# Side-chain swaps at a nanobody–oxidoreductase interface

The target is a PPOX class F420-dependent oxidoreductase from Chloroflexota.

Target sequence: MANTSAFAALEAHQYINLATFRKTGAAVPTPVWFALEGDCLYILTIHDSGKVKRIRNNPQVTMVPSDSRGSELAGTPTLSGNATIVPFDKQGPGHRALRAKYGWMYSAFGLIWQVRRLTPVIIEVRP

Starting nanobody, numbered sequentially rather than by an antibody scheme: QVQLVESGGGMVQPGGSLRLSCAASGFTVIDYVMSWVRRAPGKGPEWVSVISRGEDTTSYADSVEGRFTISRDNAKNTLYLQMNSLKPEDTALYYCARFDLIDLMIAGIYWGQGTQVTVSS

Backbone model:
Amino acid sequence: MANTSAFAALEAHQYINLATFRKTGAAVPTPVWFALEGDCLYILTIHDSGKVKRIRNNPQVTMVPSDSRGSELAGTPTLSGNATIVPFDKQGPGHRALRAKYGWMYSAFGLIWQVRRLTPVIIEVRP
Amino acid sequence: QVQLVESGGGMVQPGGSLRLSCAASGFTVIDYVMSWVRRAPGKGPEWVSVISRGEDTTSYADSVEGRFTISRDNAKNTLYLQMNSLKPEDTALYYCARFDLIDLMIAGIYWGQGTQVTVSS
């Protein structure tokens, strides 16, 4: 069970808009799956995505609940965090938390990303 | 409206073969990552095979690798699963699935109603 940390308000939602920032300061929101473990929030993505590049330049991120297409839910707060990129690890808390939350649907990424020859990484977000 | 209609299931003895079809309408199969998924009695869904957009790349669950082949016929807008050397553990309801991806994340999945495959002596 996730801690009652700064991210607890997100736990019940399937998607968040994760906003990452260009060097200009412009926000780029993308809808993502996420899971909570301990004080952290975890997101699965690929190593060369735009959001990974932006996080490496600016680790500040914001998060707001959304639908799968990025439409934000009215009345929900925007939360902030500090993101780091960590290697994908089948023994790690990110993989376990995401698999626990999304179940068999999470396992589809392994097959899809294999056919696309994509390398997974984890975004770890701390308060 | 997106529709997927699976067919070609049936009863077959161990070692036999079946070819499943998935007729798609409302979209063009070559434009999407497509998959076969199965649900065995009393179990959750299991990914069987995935085919990339275009014709390039396929992937299979370990349990079916070497025995099953995913393919599509773009002129007929149809996805196929050729199943050879069938085993009793392949008994399941087989679904055709289309993935909707946003930024390489799953945004949605469309399913058909499934076609039953039963492998028993």
């Amino acid at each position: 069970m996730a801690n009652t940390s700064a991210f607890a308000a997100l736990e019940a939602h399937q998607y968040i808009n994760l906003a990452t920032f260009r060097k200009t300061g412009a926000a780029v929101p993308t809808p993502v799956w996420f899971a909570l473990e301990g004080d952290c929030l975890y997101i699965l993505t690929i190593h060369d995505s735009g959001k990974v590049k932006r996080i490496r330049n600016n680790p500040q991120v914001t998060m707001v609940p959304s639908d799968s297409r990025g439409s934000e839910l009215a009345g929900t707060p925007t939360l902030s965090g500090n993101a780091t990129i960590v290697p994908f690890d089948k023994q790690g808390p990110g993989h376990r938390a995401l698999r626990a939350k999304y179940g068999w649907m999470y396992s589809a990424f392994g097959l899809i990303w294999q056919v696309r020859r994509l390398t997974p990484v984890i975004i770890e977000v701390r308060p | 409206q997106v529709q997927l209609v699976e067919s070609g299931g049936g009863m077959v003895q161990p070692g036999g073969s079946l070819r499943l079809s998935c007729a798609a309408s409302g979209f063009t199969v070559i434009d999407y990552v497509m998959s076969w998924v199965r649900r065995a009695p009393g179990k959750g869904p299991e990914w069987v095979s995935v085919i990339s957009r275009g014709e390039d790349t396929t992937s299979y669950a370990d349990s079916v690798e070497g025995r099953f082949t995913i393919s599509r016929d773009n002129a007929k807008n149809t996805l196929y699963l050729q199943m050879n050397s069938l085993k009793p553990e392949d008994t399941a309801l087989y679904y055709c699935a289309r993935f909707d991806l946003i930024d390489l994340m799953i945004a949605g999945i469309y399913w058909g109603q499934g076609t039953q495959v039963t492998v028993s002596s």

Every structure and binding outcome here is predicted from a model of the interface, and none is measured.

## CDR3 and the target's nonpolar surface

Problem, round 1. The starting design is the incumbent, the best so far. What does L104P in its CDR3 do?

Solution. The swap is predicted to destabilize the complex. Binder L104 rests against target I46 and L118, and its backbone hydrogen-bonds to target W113. With proline, the model cannot place the binder reliably. Proline shortens the side chain's reach, restricts the backbone and removes its NH, any of which could be responsible.

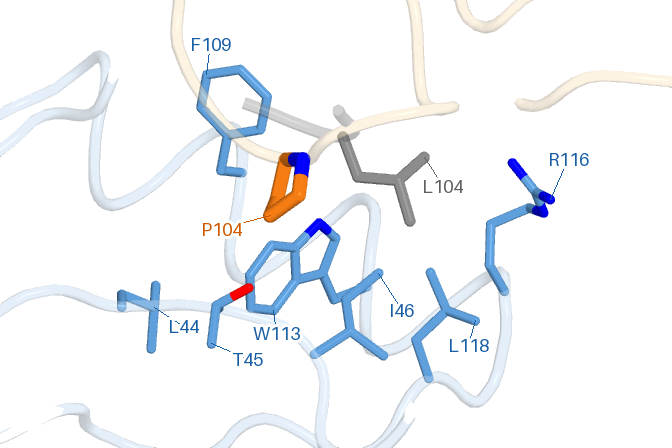
L104P near target I46, W113 and L118, with the old side chain gray, the new one orange and target residues blue. The close-ups each come from a single predicted structure, whose polar contacts are dashed; only those that persist from model to model count as bonds in the text.

Problem, round 2. How does F99Y, which adds a hydroxyl to a CDR3 ring, fare?

Solution. It comes out behind in the prediction. Binder F99 lies against target A108 and I112, both nonpolar and helical. The variant has no trustworthy pose, but a plausible cost is burying a hydroxyl beside side chains that cannot hydrogen-bond to it.

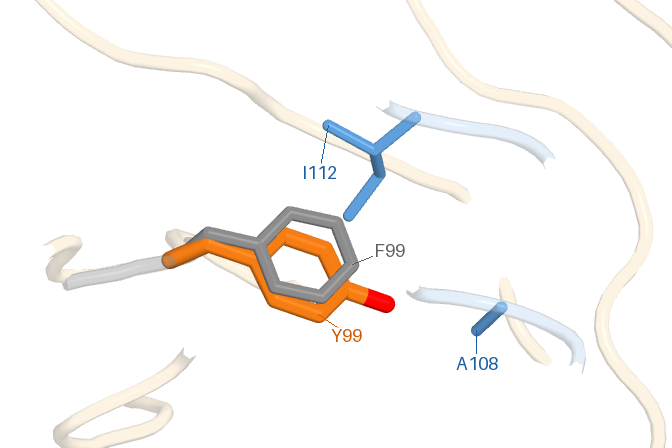
F99Y beside target A108 and I112.

Problem, round 3. What follows from I106T, also in CDR3?

Solution. The variant is a poorer predicted binder. Binder I106 touches target W33, F109 and I112, with a backbone hydrogen bond to target Y15. Threonine keeps the branching but is smaller and polar, which probably suits this aromatic patch less well. Its placement is too uncertain to say which contacts survive.

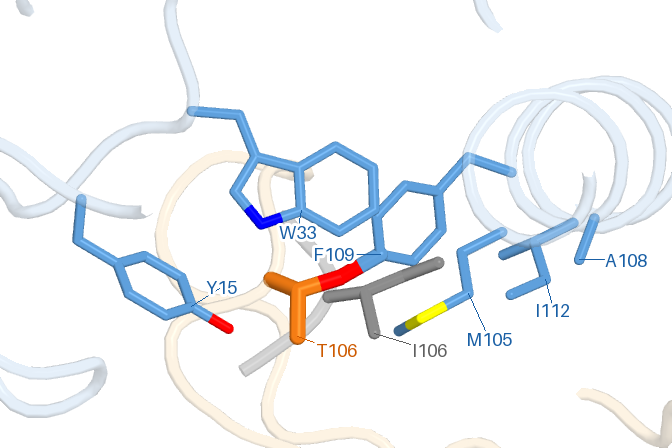
I106T among target Y15, W33, F109 and I112.

## Charged positions and the middle of CDR3

Problem, round 4. R53E reverses a charge in CDR2. Which way does the prediction move?

Solution. The swap is predicted to stabilize the complex and enters the incumbent. Binder R53 sits close to target R116, positive against positive, whereas E53 forms a salt bridge with it. Relief of that repulsion is the likely benefit. CDR3 also shifts: binder M105 trades target F109 for Y15 and P31, and binder L104 releases target W113 and L118. In the framework, binder P45 gains a backbone hydrogen bond to target W104.

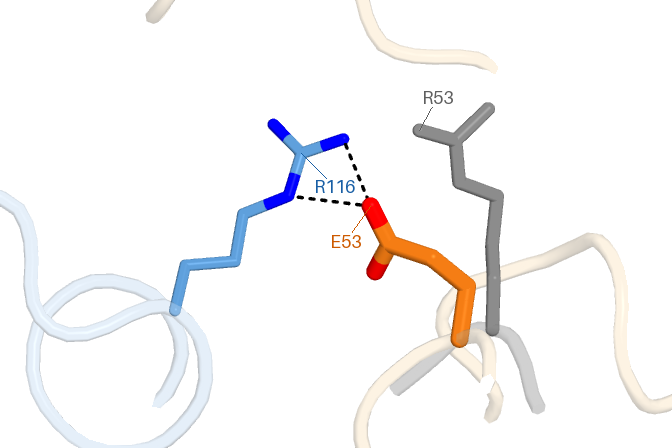
R53E next to target R116.

Problem, round 5. With R53E in place, what happens when D103N turns a CDR3 acid into an amide?

Solution. The calculation disfavors it. Binder D103 forms a salt bridge with target K51, hydrogen-bonds to target T45 and lies against the strand at T45 and I46. Asparagine holds no lasting target contact despite its similar size, which points to the charge as the important feature.

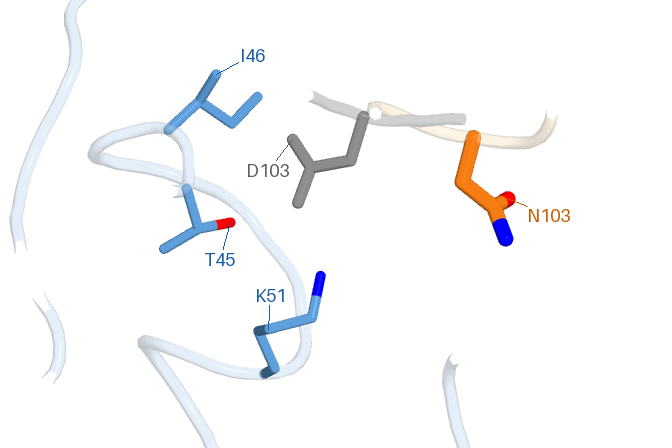
D103N with target T45, I46 and K51.

Problem, round 6. How does I106L, a swap between isomers in CDR3, compare with the incumbent?

Solution. It falls behind in the prediction. Both side chains touch target W33, M105 and F109, and leucine even adds a backbone hydrogen bond to target Y15, while binder A107 gains one to target S68. However, binder P45 and W47 lose hydrogen bonds to target W104 and S107, and binder F99 leaves target A108. The local gains seem to come at the expense of the wider fit.

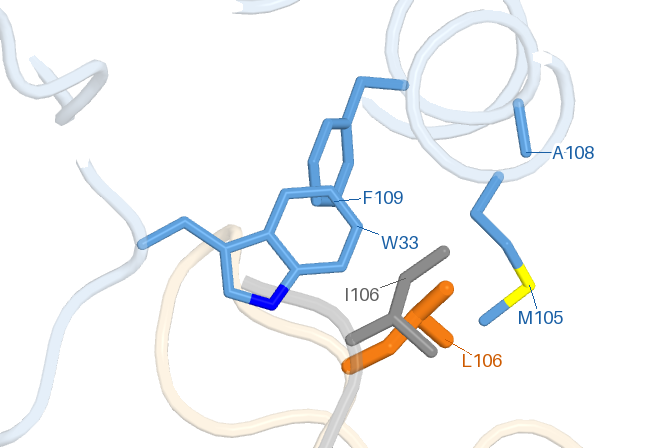
I106L among target W33, M105, A108 and F109.

Problem, round 7. What is the effect of D100S in CDR3?

Solution. It is expected to destabilize the complex. Binder D100 makes a salt bridge with R69 in a target loop, while serine finds no steady partner. The backbone hydrogen bond from binder P45 to target W104 also disappears. A short, neutral side chain apparently cannot replace the charge pair.

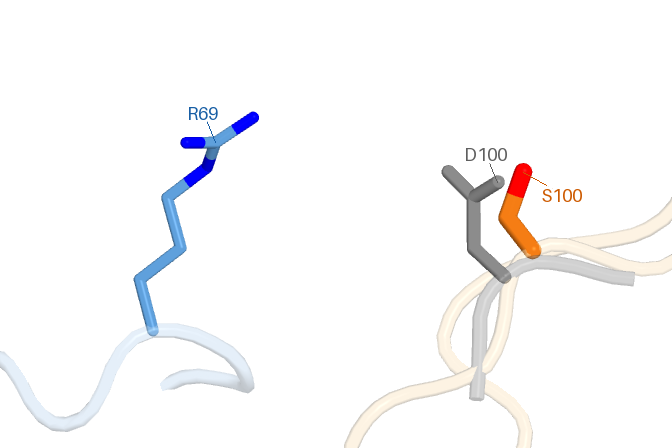
D100S beside target R69.

Problem, round 8. Where does the binder's CDR3 swap M105G rank?

Solution. It gives a poorer predicted binder. The methionine spreads across target Y15, P31, V32, W33 and S68, whereas glycine only grazes target F109. Binder P45 again loses its hydrogen bond. Removing the side chain probably leaves that surface unfilled and may also loosen the loop.

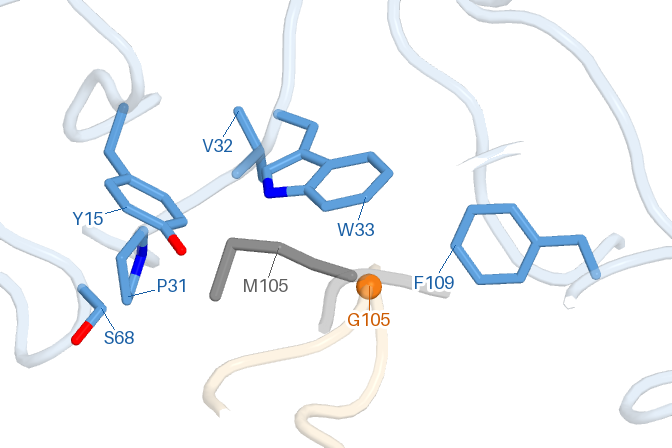
M105G with target Y15, P31, V32, W33, S68 and F109.

## CDR1 and CDR3 against helix and strand

Problem, round 9. What does V33L, one carbon more in CDR1, do?

Solution. It comes out ahead in the prediction, making R53E+V33L the incumbent. Binder V33 touches only target R116, and leucine keeps that contact while reaching target I112. The extra length plausibly covers more nonpolar helix surface. Elsewhere, binder L101 meets target F109, binder A107 hydrogen-bonds to target S68, and binder S59 moves its hydrogen bond from target Q114 to the backbone of target L111.

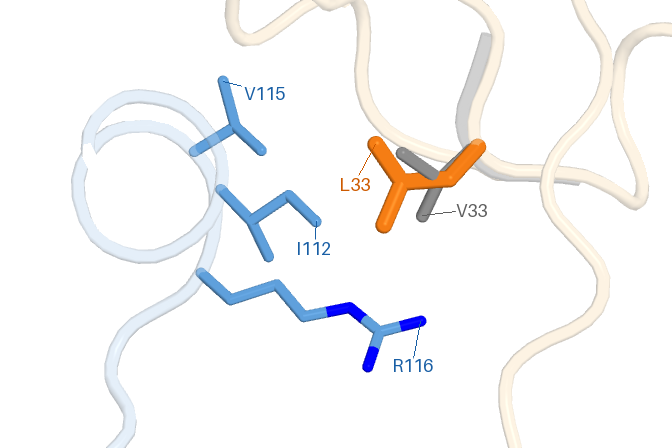
V33L near target I112, V115 and R116.

Problem, round 10. How does I106L in CDR3 fare on this new background?

Solution. It is again disfavored by the calculation. Leucine keeps target W33 and M105 but loses F109. Binder L101 also leaves target F109, binder D103 stops packing against target T45, and the salt bridge from binder D100 to target R69 breaks. Taken with round 6, this suggests that isoleucine's shape matters as well as its hydrophobicity.

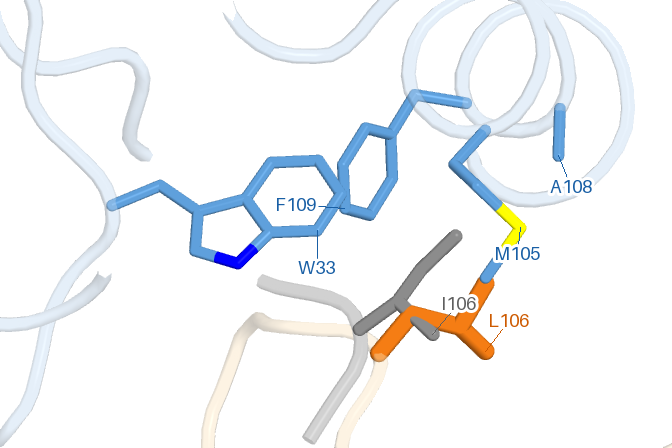
I106L beside target W33, M105, A108 and F109.

Problem, round 11. And what of CDR3's F99Y, now alongside R53E+V33L?

Solution. It remains a poorer predicted binder. Phenylalanine contacts target A108 and I112, but tyrosine keeps no consistent contact. Binder W47 loses its hydrogen bond to target S107, and binder S59 switches its bond from target L111 back to Q114. This fits the idea that the hydroxyl is hard to accommodate against the helix.

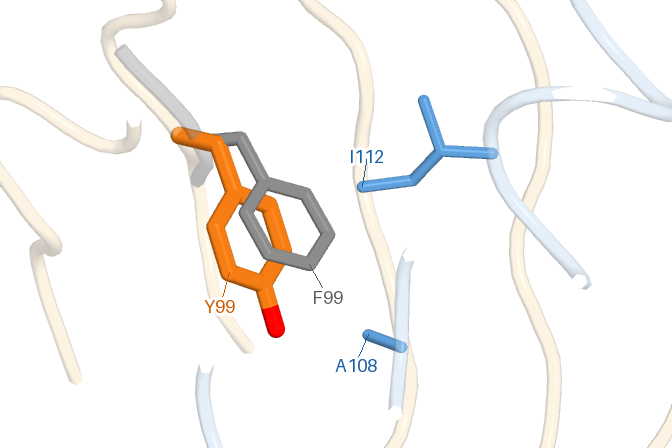
F99Y with target A108 and I112.

Problem, round 12. D103E lengthens a CDR3 acid by one carbon. What is the result?

Solution. The prediction is about level, and the incumbent keeps D103. Glutamate retains the salt bridge to target K51 and the hydrogen bond to target T45. It gives up aspartate's packing against target T45 and I46 and the bond to the I46 backbone. The two retained interactions appear to supply most of what this position offers.

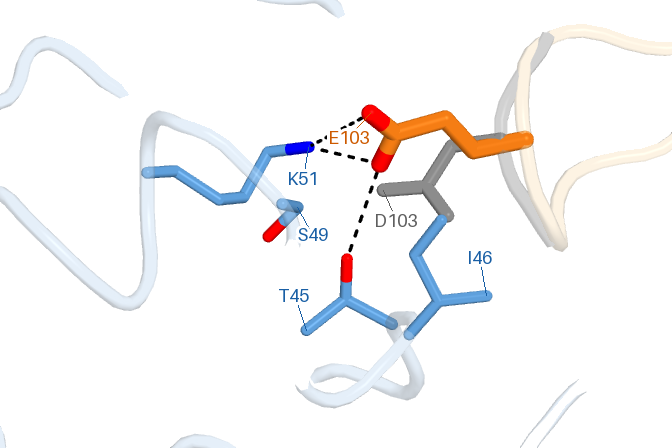
D103E near target T45, I46, S49 and K51.

Problem, round 13. How does the complex respond to F99R in CDR3?

Solution. The swap is predicted to destabilize it severely. In place of phenylalanine's fit against target A108 and I112, the model finds no dependable binding arrangement. A charged group is costly to bury on a nonpolar patch, which would explain why arginine fares worse than tyrosine.

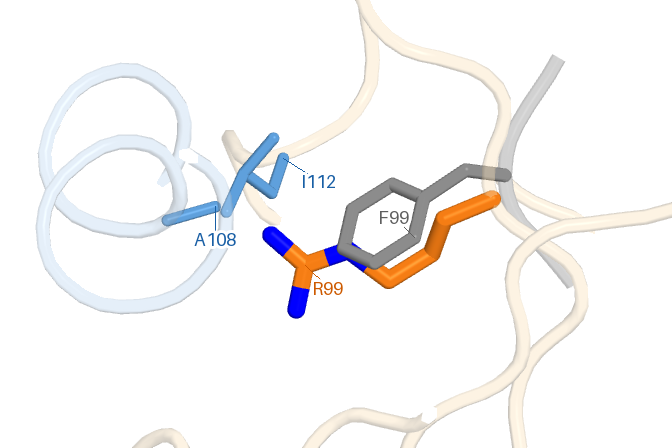
F99R laid onto the earlier design's pose, with target A108 and I112.

Problem, round 14. What about a hydrocarbon side chain in CDR3, through D103I?

Solution. The calculation disfavors it. Isoleucine still touches target I46 but cannot make aspartate's salt bridge to target K51 or its hydrogen bonds. Binder L101 and L104 also lose target F109 and P120, respectively. Both neutral replacements trail while glutamate ties, so the position seems to need an acid.

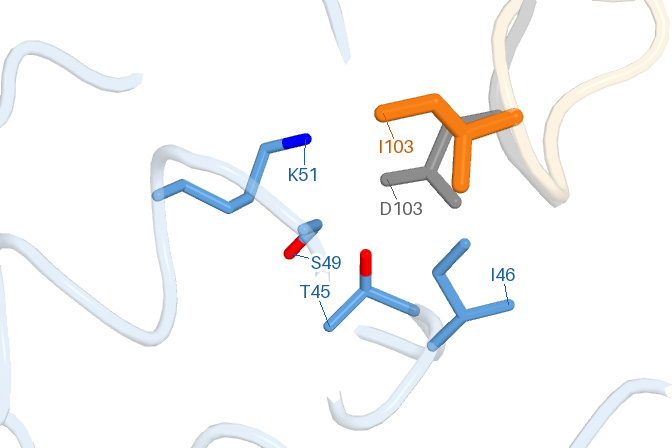
D103I among target T45, I46, S49 and K51.

## The latter half of CDR3, and CDR2

Problem, round 15. How does I109L, near the end of CDR3, compare?

Solution. It makes a better predicted binder, and the incumbent becomes R53E+V33L+I109L. Binder I109 touches target M105 alone, whereas leucine also reaches target W104, with no contact changes elsewhere. Moving the branch one carbon outward probably lets the side chain meet the broad tryptophan ring.

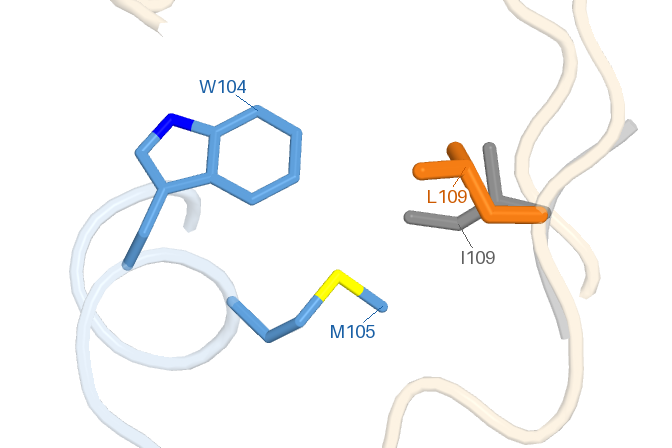
I109L beside target W104 and M105.

Problem, round 16. What comes of M105N in the binder's CDR3?

Solution. It comes out far behind in the prediction. Of methionine's target partners, Y15, P31, V32, W33 and S68, asparagine retains only V32. Binder D103 also loses its hold on target T45, and binder P45 its hydrogen bond to target W104. Like glycine, asparagine seems too short to fill the site, and burying its polar amide may add a further penalty.

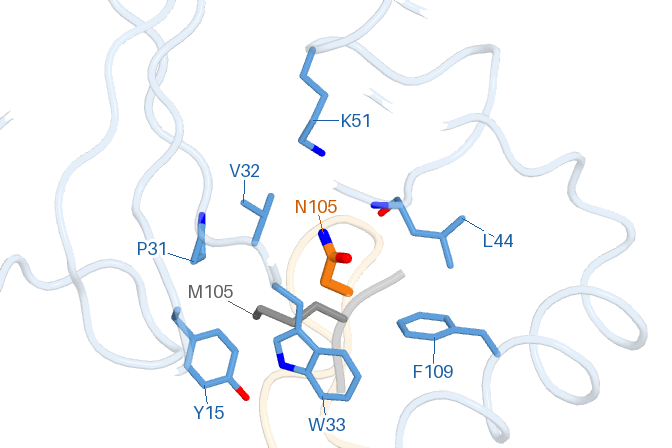
M105N near target Y15, P31, V32 and W33.

Problem, round 17. E53Y puts an aromatic ring in CDR2. How does it rank?

Solution. The calculation gives roughly a tie, so E53 stays. Tyrosine replaces the salt bridge to target R116 with a hydrogen bond and packing against the same residue, and binder I102 picks up target P31. Since a neutral partner does about as well, the gain in round 4 may owe more to removing repulsion than to the salt bridge itself.

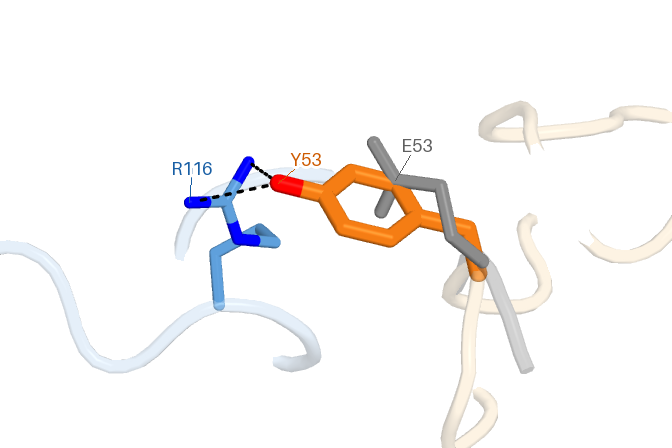
E53Y next to target R116.

Problem, round 18. What does S52W, next door in CDR2, do?

Solution. It is strongly disfavored by the calculation. The small binder S52 sits against V115 on the target helix, and the tryptophan variant yields no convincing pose. There is probably too little room for so large a ring, although no modelled contacts confirm this.

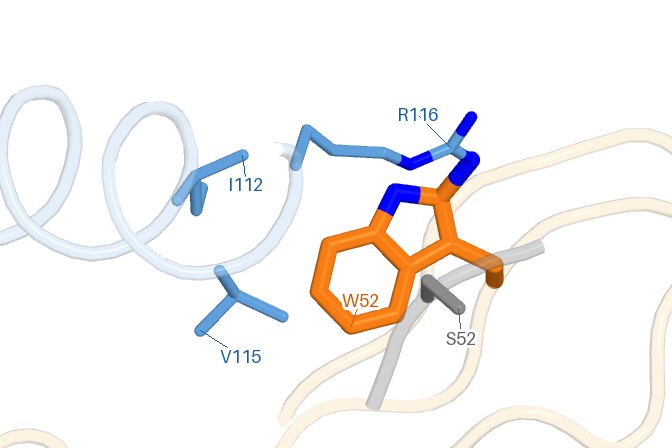
S52W with target I112, V115 and R116.

## The whole interface

The best design overall is V33L+R53E+I109L. It is a far better predicted binder than the start, and its interface is modelled with moderate confidence.

Final sequence: QVQLVESGGGMVQPGGSLRLSCAASGFTVIDYLMSWVRRAPGKGPEWVSVISEGEDTTSYADSVEGRFTISRDNAKNTLYLQMNSLKPEDTALYYCARFDLIDLMIAGLYWGQGTQVTVSS

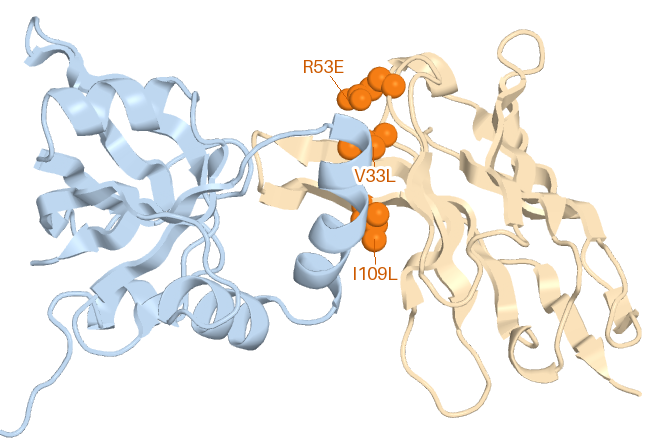
The final complex, with the target pale blue, the binder pale orange and the side chains of V33L+R53E+I109L as orange spheres.

The predictions favor a binder that covers the target's helical surface from W104 to R116 with well-fitted nonpolar side chains. That means phenylalanine at binder position 99 against target A108 and I112, leucine at 33 reaching target I112, and leucine at 109 against target W104 and M105. Binder framework residues V37, P45, W47 and W111 also gather around target W104, though no round tests them.

In the middle of CDR3, the calculation prefers binder L104 against the target strand at L44 to I46, the long binder M105 across target Y15 and P31 to W33, and binder I106 against target W33 and F109. It also favors acids at binder positions 100 and 103, facing target R69 and K51, with aspartate or glutamate serving at 103. At binder position 53, either glutamate or tyrosine suits target R116.

On the binder, the predictions argue against a positive charge at 53, great bulk at 52, a hydroxyl or charge at 99, neutral replacements at 100 or 103, proline at 104, and small or polar residues at 105 and 106. Even isomers need judging site by site, since leucine is favored over isoleucine at 109 and disfavored at 106.